Side-chain changes in a minibinder against profilin

The binder covered a helical surface of an animal profilin, an actin-binding protein. Helices from the two ends of the target's chain lay together there, presenting nonpolar side chains bordered by glutamates and lysines.

Target sequence: MNQMQNLLHEALIATGHVENGAIIRKKDISLRASSAGFSLTNDQMERFVTAFRDPPRTREEGLYFNDRKYQCVRADTSSIYAKYEKIGVVLVKTGSLIVVGTYNDNMYPSVCVEAVEKLASYFKEKDK

Starting minibinder, 94 residues: MKNKKVKEEDKDNLSYIIYAIGLYMSGDVKRKYIEEFAEDILKAKEKHLKTAKKLYKKYGDSEKKFKDEDIEMSIKELIEALENIINAVKKLMQ

Here is the predicted structure of the unmutated complex.
């Protein structure tokens, strides 16, 4: 397991409040790491990248993922938090990456958000 | 030879290890996760320890600190922290 994959596990999954995670490189829209069974398609990754280009529009229209429209509770140039009922998706953009975390109805959204933001801050400090 | 200029690849490896140690120090890695995945954690931390010892041999017992977030550690301190984590996980497995 590479270092980025190890960080994904220990920083996100190990909190108990992140169901799935992924790290996307924006430049080529490639999946750098993902939790087991969380295979994002190129179209899904492209939607996440595109969602940051117009945050007011994303806030208004929501985030389409897995045949659902998640309602955005935050969308700016750095972070998008979206939910559908008790499940959610957290996206945090760095210079070159997007850090993705999801949560389910047995998890605390605030802990998921904090974990994703903290991991993204680590990458920002490395100019990634 | 001591105090060689540290290569960027080696800095990146040390930074990842320091960040990972910080997750244990902060309590972000929960006890339930450690109990469930103890063997996988040991494999990863023993690999980190091996890397840290290799780099210690390469760069010496340098007073250099490698920063990640608000955590600064020498390679020697990194080795000690990894050994402490490994021993703690082994105790939970008993």
């Amino acid at each position: 397991m590479n270092q980025m994959q190890n960080l994904l596990h220990e920083a996100l999954i190990a909190t108990g409040h992140v169901e799935n995670g992924a790290i996307i490189r924006k430049k080529d829209i490639s999946l750098r790491a993902s939790s087991a069974g969380f295979s994002l398609t190129n179209d899904q990754m492209e939607r996440f990248v595109t969602a940051f280009r117009d945050p007011p529009r994303t806030r208004e229209e929501g985030l389409y993922f897995n045949d659902r429209k998640y309602q955005c509770v935050r969308a700016d140039t750095s972070s998008i938090y979206a939910k559908y009922e008790k499940i959610g998706v957290v996206l945090v953009k760095t210079g070159s990456l997007i850090v993705v975390g999801t949560y389910n109805d047995n998890m605390y959204p605030s802990v998921c958000v904090e974990a994703v933001e903290k991991l993204a801050s680590y990458f920002k400090e490395k100019d990634k | 030879m001591k105090n060689k200029k540290v290569k960027e690849e080696d800095k990146d490896n040390l930074s990842y290890i320091i960040y990972a140690i910080g997750l244990y120090m902060s309590g972000d890695v929960k006890r339930k996760y450690i109990e469930e995945f103890a063997e996988d954690i040991l494999k990863a931390k023993e690999k980190h320890l091996k890397t840290a010892k290799k780099l210690y041999k390469k760069y010496g017992d340098s007073e250099k600190k490698f920063k990640d977030e608000d955590i600064e550690m020498s390679i020697k301190e990194l080795i000690e922290a990894l050994e402490n984590i490994i021993n703690a996980v082994k105790k939970l497995m008993q």

All structures and binding outcomes here came from computation, and none was measured.

At the start, the binder's first helix laid Tyr16, Tyr19 and Leu23 across the surface around target Leu7 and Ala11, while binder Val29, Lys30 and Tyr33 covered target Ala14 and Thr15. Polar contacts reached target Glu10, Lys118 and Lys126. Each design was made from the current lead, initially this sequence, and compared with it. Changes were carried forward only when predicted binding improved.

Tyr19Trp + Glu69Asp was predicted to impair binding. Binder Tyr19 had rested against target Leu7, Leu119 and Tyr122, while Glu69, in a binder loop, had grazed target Lys118 and Glu125. The variant could not be placed reliably, so its new contacts were unknown. Tryptophan may have been too bulky, but its effect could not be separated from that of the shorter acid.

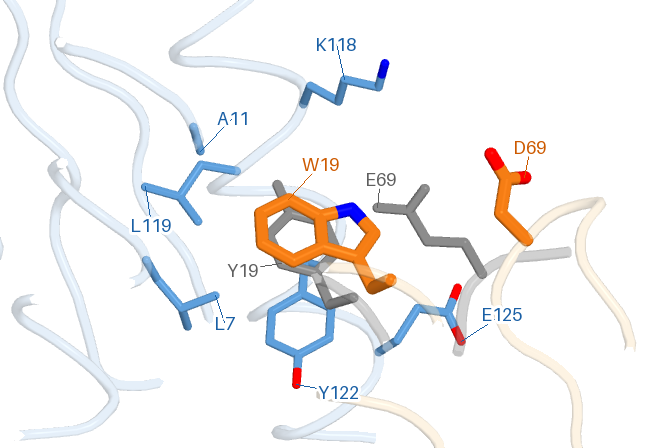
Tyr19Trp + Glu69Asp near target Leu7, Lys118, Leu119, Tyr122 and Glu125, with old side chains gray, new ones orange and target residues blue. Here and below, any dashes link polar atoms that lie close in one sampled model; only those that persist from model to model count as bonds in the text.

With Ala20Lys, predicted affinity was lower. Ala20, in the binder's first helix, had only brushed target Glu10. A lysine might seem a natural partner for that acid, but no dependable pose emerged to support a pairing. A long, charged side chain may have been hard to accommodate so near the target helix.

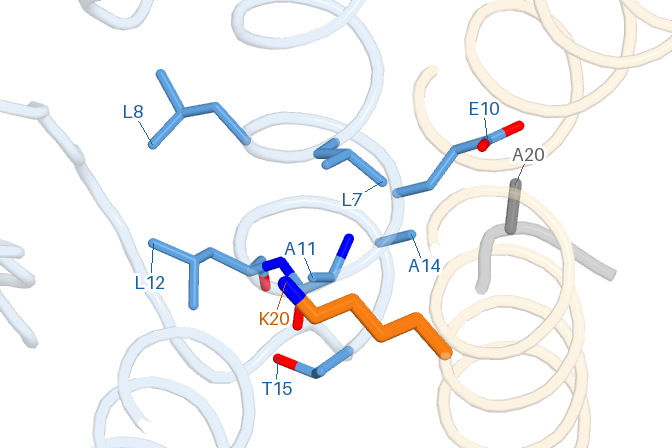
Ala20Lys, laid onto the earlier design's pose, near target Leu7, Glu10 and Ala11.

Val29Tyr + Tyr33Trp was predicted to be harmful. Val29, in a binder loop, and Tyr33, in its second helix, had both leaned on target Ala14. Enlarging both could have crowded the fit around that small methyl group, although the new arrangement was uncertain.

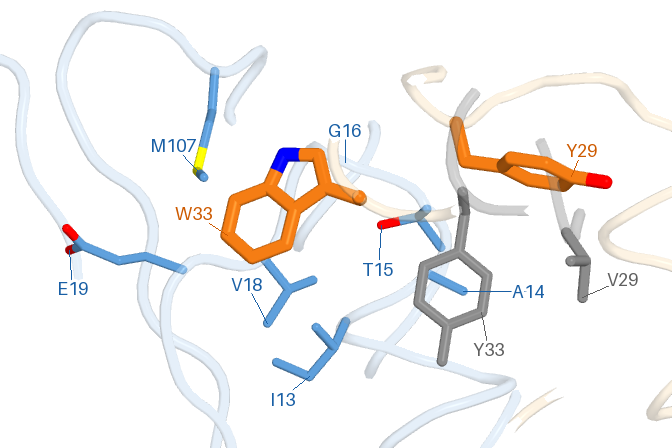
Val29Tyr + Tyr33Trp beside target Ile13, Ala14 and Thr15.

For Ser26Asp + Val29Met, predicted affinity fell. Ser26, in the binder's first helix, had lain just within reach of target Lys118, but there was no trustworthy pose to show an aspartate bridging to it. Flexible methionine may also have covered target Ala14 less neatly than compact valine.

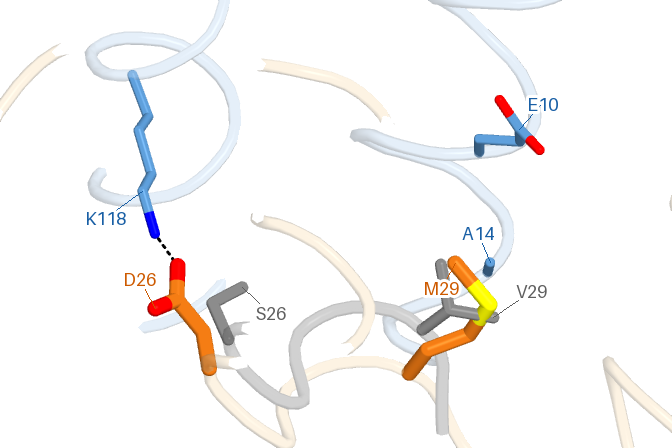
Ser26Asp + Val29Met with target Glu10, Ala14 and Lys118.

The design carrying Ala20Arg + Glu69Trp had lower predicted affinity. Both original binder residues had made only glancing contacts, Ala20 with target Glu10 and Glu69 with target Lys118 and Glu125. The new contacts were unresolved. Arginine may have shared lysine's difficulty at position 20, though the tryptophan could also have contributed.

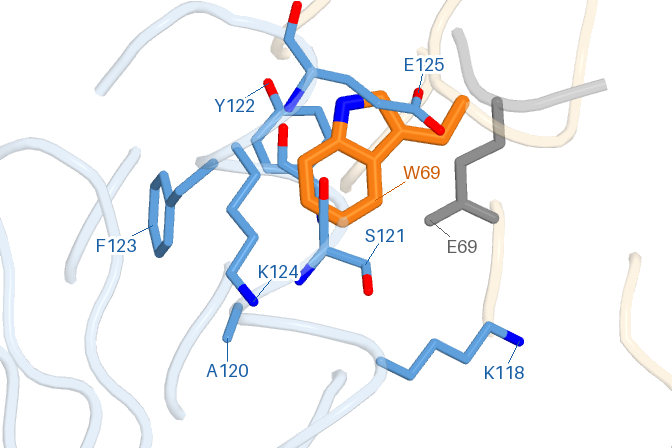
Glu69Trp, laid onto the earlier design's pose, near target Lys118, Tyr122 and Glu125.

Tyr33Gln, made alone, was predicted to impair binding. It removed the binder ring that had covered target Ala14 and left the complex poorly defined. The likely reason was that a flexible amide made a poor substitute for a broad ring against a nonpolar spot.

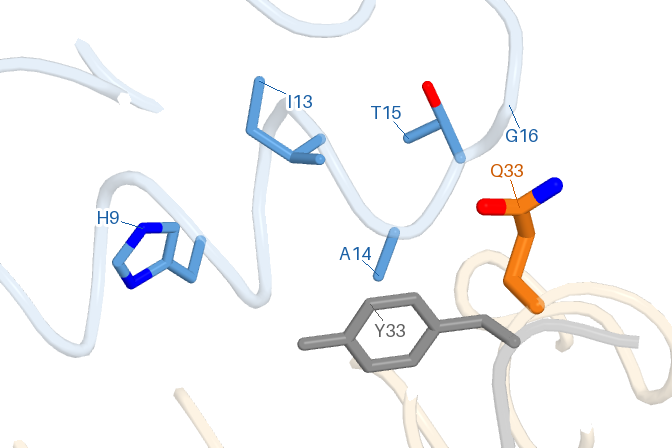
Tyr33Gln beside target His9, Ile13 and Ala14.

Tyr33Ala + Asp68Leu lowered predicted affinity. Asp68, in a binder strand, had touched target Tyr122 and formed a salt bridge with Lys126, while lying near the like charge of Glu125. Leucine would have removed attraction and repulsion together, and alanine again took away the ring over target Ala14. With no reliable pose, the cost could not be traced further.

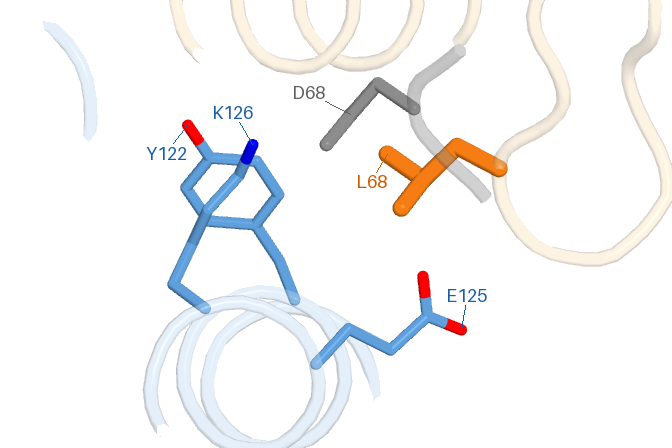
Asp68Leu with target Tyr122, Glu125 and Lys126.

Together, Ala20Asn + Leu23His were predicted to be harmful. Binder Leu23 had lain against target Glu10 and Ala11, one helical turn from binder Ala20. Both replacements added polar groups, which are costly to bury without hydrogen-bond partners. That offered a plausible explanation, though their placement remained unclear.

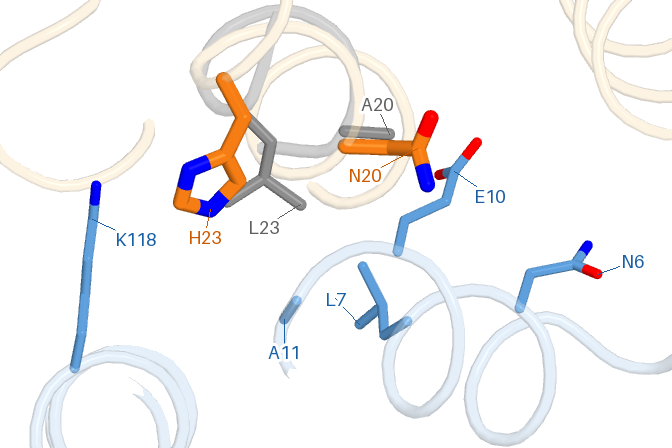
Ala20Asn + Leu23His, laid onto the earlier design's pose, near target Leu7, Glu10 and Ala11.

Predicted affinity for Tyr19Val + Tyr33Arg was lower. The binder gave up the ring facing target Leu7, Leu119 and Tyr122 as well as the ring over Ala14, and could not be positioned with confidence. Valine may have been too short for the first site, arginine too polar for the second, or both.

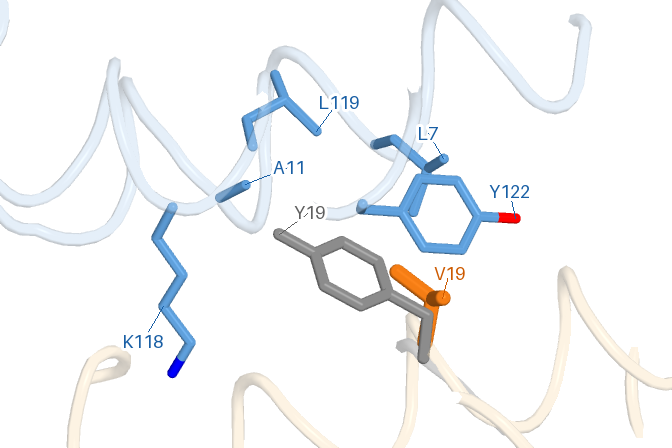
Tyr19Val, laid onto the earlier design's pose, near target Leu7, Leu119 and Tyr122.

Leu23Tyr + Ser26Asn was predicted to impair binding. Both binder side chains grew, one where leucine had fitted against target Glu10 and Ala11, the other where serine had skimmed target Lys118. Crowding was a possible cause, but no convincing pose was available to confirm it.

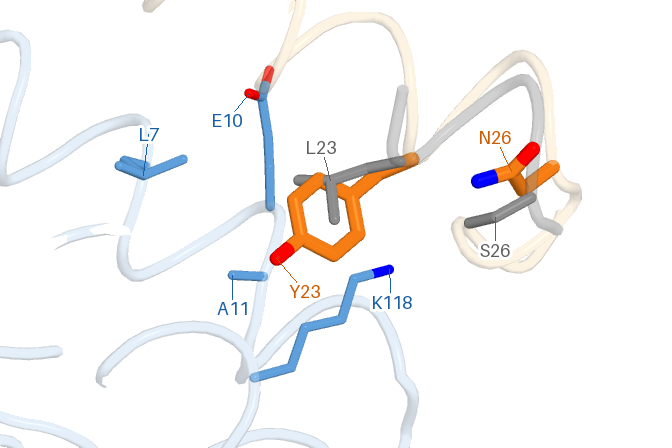
Leu23Tyr + Ser26Asn with target Glu10, Ala11 and Lys118.

With Tyr19Phe, predicted affinity was much higher, and this design became the current lead. Binder Phe19 kept the tyrosine's contacts with target Leu7, Leu119 and Tyr122 and added Ala11. Since the two side chains differ only by a hydroxyl, the gain could be assigned to its removal. The largely nonpolar site probably suited the ring but offered little compensation for burying a polar group.

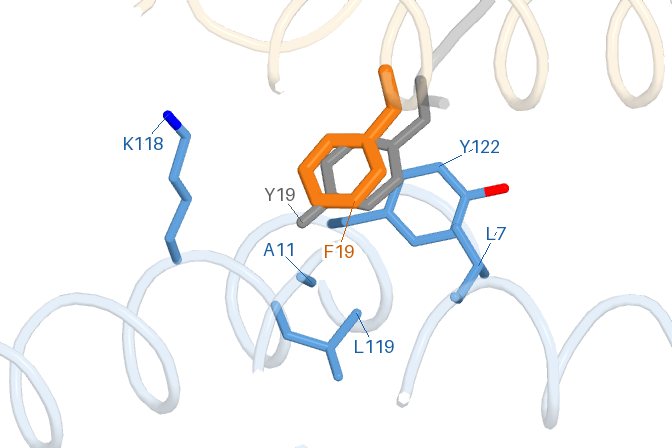
Tyr19Phe among target Leu7, Ala11, Leu119 and Tyr122.

Lys45Phe + Glu69Tyr was predicted to be very harmful. In the current lead, Lys45 on the binder's second helix formed a salt bridge with target Glu10, and binder Glu69 rested against target Lys118. Where the new rings sat was uncertain, but phenylalanine could not have kept the bridge. That loss was a reasonable suspect, although it was never tested alone.

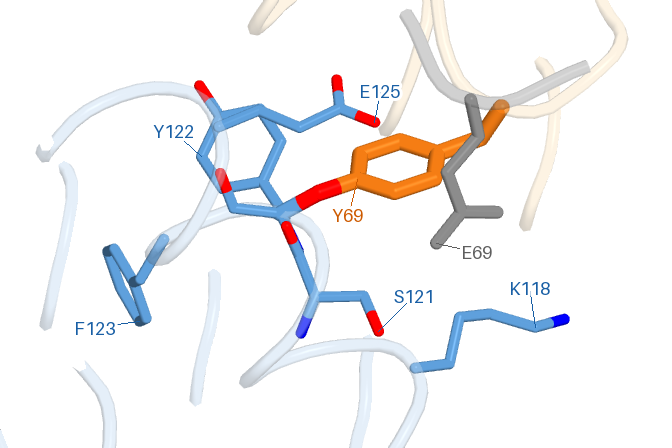
Glu69Tyr near target Lys118, Tyr122 and Glu125.

Ala20Val + Glu69Gly was predicted to improve binding, and both changes joined Phe19 in the current lead. Binder Val20 lightly touched target Leu7 as well as Glu10, which alanine had already reached. Binder Gly69 traded the contact with target Lys118 for a backbone hydrogen bond to Glu125. Valine may have added a little nonpolar surface, while glycine may have let the loop approach Glu125 by adding flexibility and removing a negative charge. Either or both could have supplied the gain.

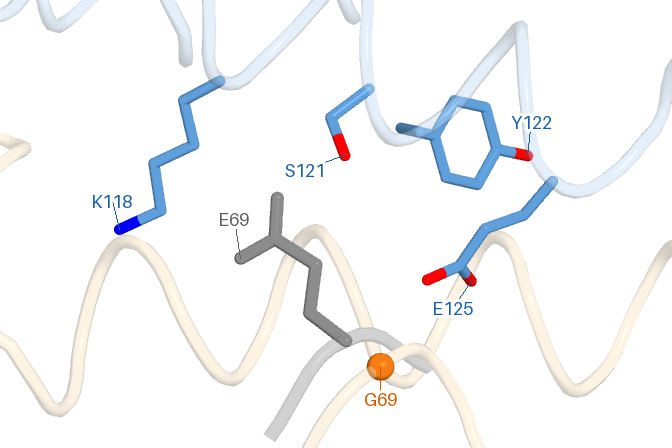
Glu69Gly near target Lys118, Tyr122 and Glu125.

For Leu23Phe + Tyr24Arg, predicted affinity was much lower. Binder Leu23 had been nestled against target Glu10, Ala11 and Lys118, and its neighbour Tyr24 had both lain against Glu10 and hydrogen-bonded to it. The variant had no well-defined pose. Arginine offered a complementary charge but perhaps not tyrosine's geometry, and phenylalanine may have fitted poorly in leucine's space.

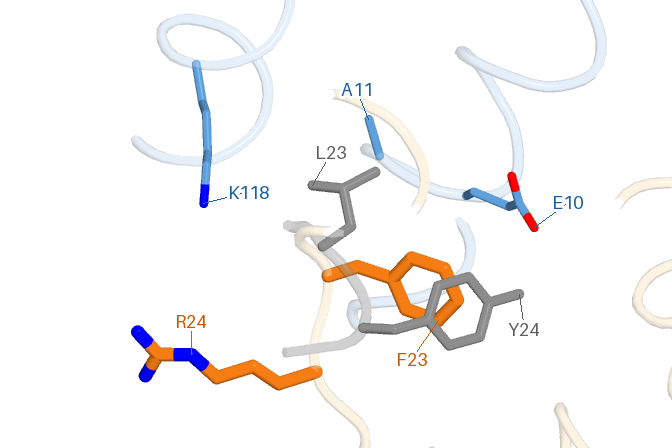
Leu23Phe + Tyr24Arg, laid onto the earlier design's pose, with target Glu10, Ala11 and Lys118.

Phe19Ile was predicted to impair binding severely. The binder's ring had spanned target Leu7, Ala11, Leu119 and Tyr122, whereas the isoleucine variant could not be placed reliably. Hydrophobicity alone was apparently not enough, and the site seemed to need the reach and flat face of a phenyl ring.

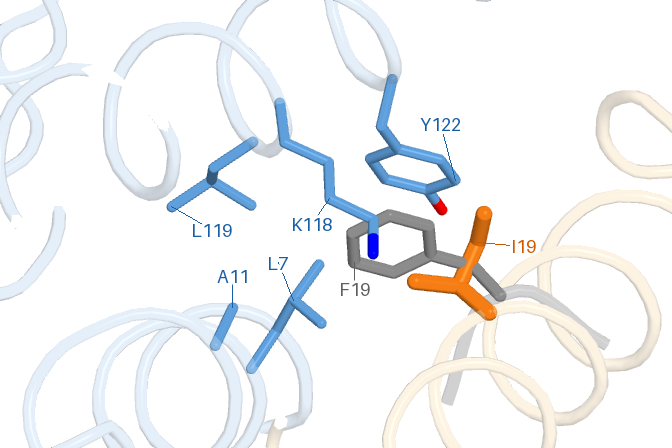
Phe19Ile among target Leu7, Ala11, Leu119 and Tyr122.

Phe37His was predicted to be helpful and entered the current lead. Neither side chain at this position in the binder's second helix made a consistent contact with the target. Elsewhere, binder Tyr16 gained a hydrogen bond to target Asn6. An indirect adjustment was possible, but direct contacts did not explain the result.

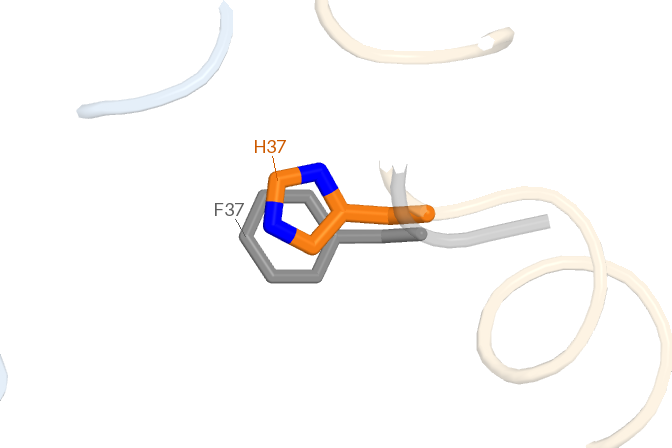
Phe37His in the binder, with no target residue near enough to be drawn.

With Asp28Ala + Asp68Gln, predicted affinity was higher, and both changes were kept. Binder Asp68, by then without its bridge to target Lys126, had still sat near the negative charge of Glu125. Gln68 preserved the contact with target Tyr122 and hydrogen-bonded to Glu125. Meanwhile, the binder loop lost the salt bridge from Asp28 to target Lys118, and Ala28 only grazed target Ala14 and Thr15. The hydrogen bond from binder Tyr16 to target Asn6 also disappeared. Replacing a repulsion with a hydrogen bond may have outweighed these losses, but neither change was tested alone.

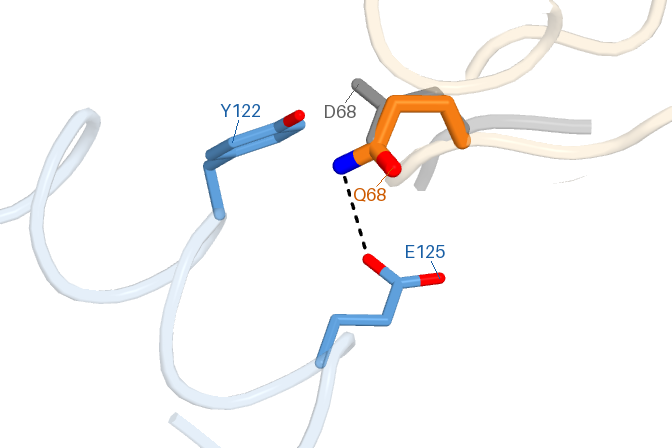
Asp68Gln beside target Tyr122 and Glu125.

That design was the best overall. It carried Tyr19Phe + Ala20Val + Asp28Ala + Phe37His + Asp68Gln + Glu69Gly, and its predicted affinity was much higher than at the start, with a confidently modelled interface.

Final sequence: MKNKKVKEEDKDNLSYIIFVIGLYMSGAVKRKYIEEHAEDILKAKEKHLKTAKKLYKKYGDSEKKFKQGDIEMSIKELIEALENIINAVKKLMQ

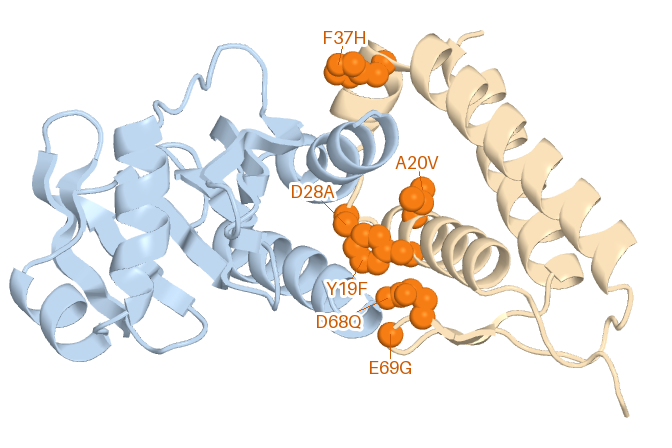
The whole final complex, with the target pale blue, the binder pale orange and side chains that differ from the start shown as orange spheres.

What the predictions favored most clearly was phenylalanine at binder position 19, set against target Leu7, Ala11, Lys118, Leu119 and Tyr122 and flanked by binder Tyr16 and Leu23. The preferred interface also covered target Ala14 with a compact Val29 and an aromatic Tyr33, supported by a backbone hydrogen bond from binder Lys30. Around this core, the target's charges had polar partners: binder Tyr24 and Lys45 for target Glu10, binder Asp12 and Ser15 for target Lys126, and the neutral Gln68 and backbone of Gly69 for target Glu125. A small nonpolar residue appeared to suit binder position 20, while His37 was favored for reasons that remained unclear.

The predictions argued against tyrosine or isoleucine in place of binder Phe19, lysine at position 20 and glutamine at position 33. On the weaker evidence of paired changes, they also discouraged rings at position 23, larger side chains at position 29, removing the partners of target Glu10, and leaving acidic side chains beside target Glu125.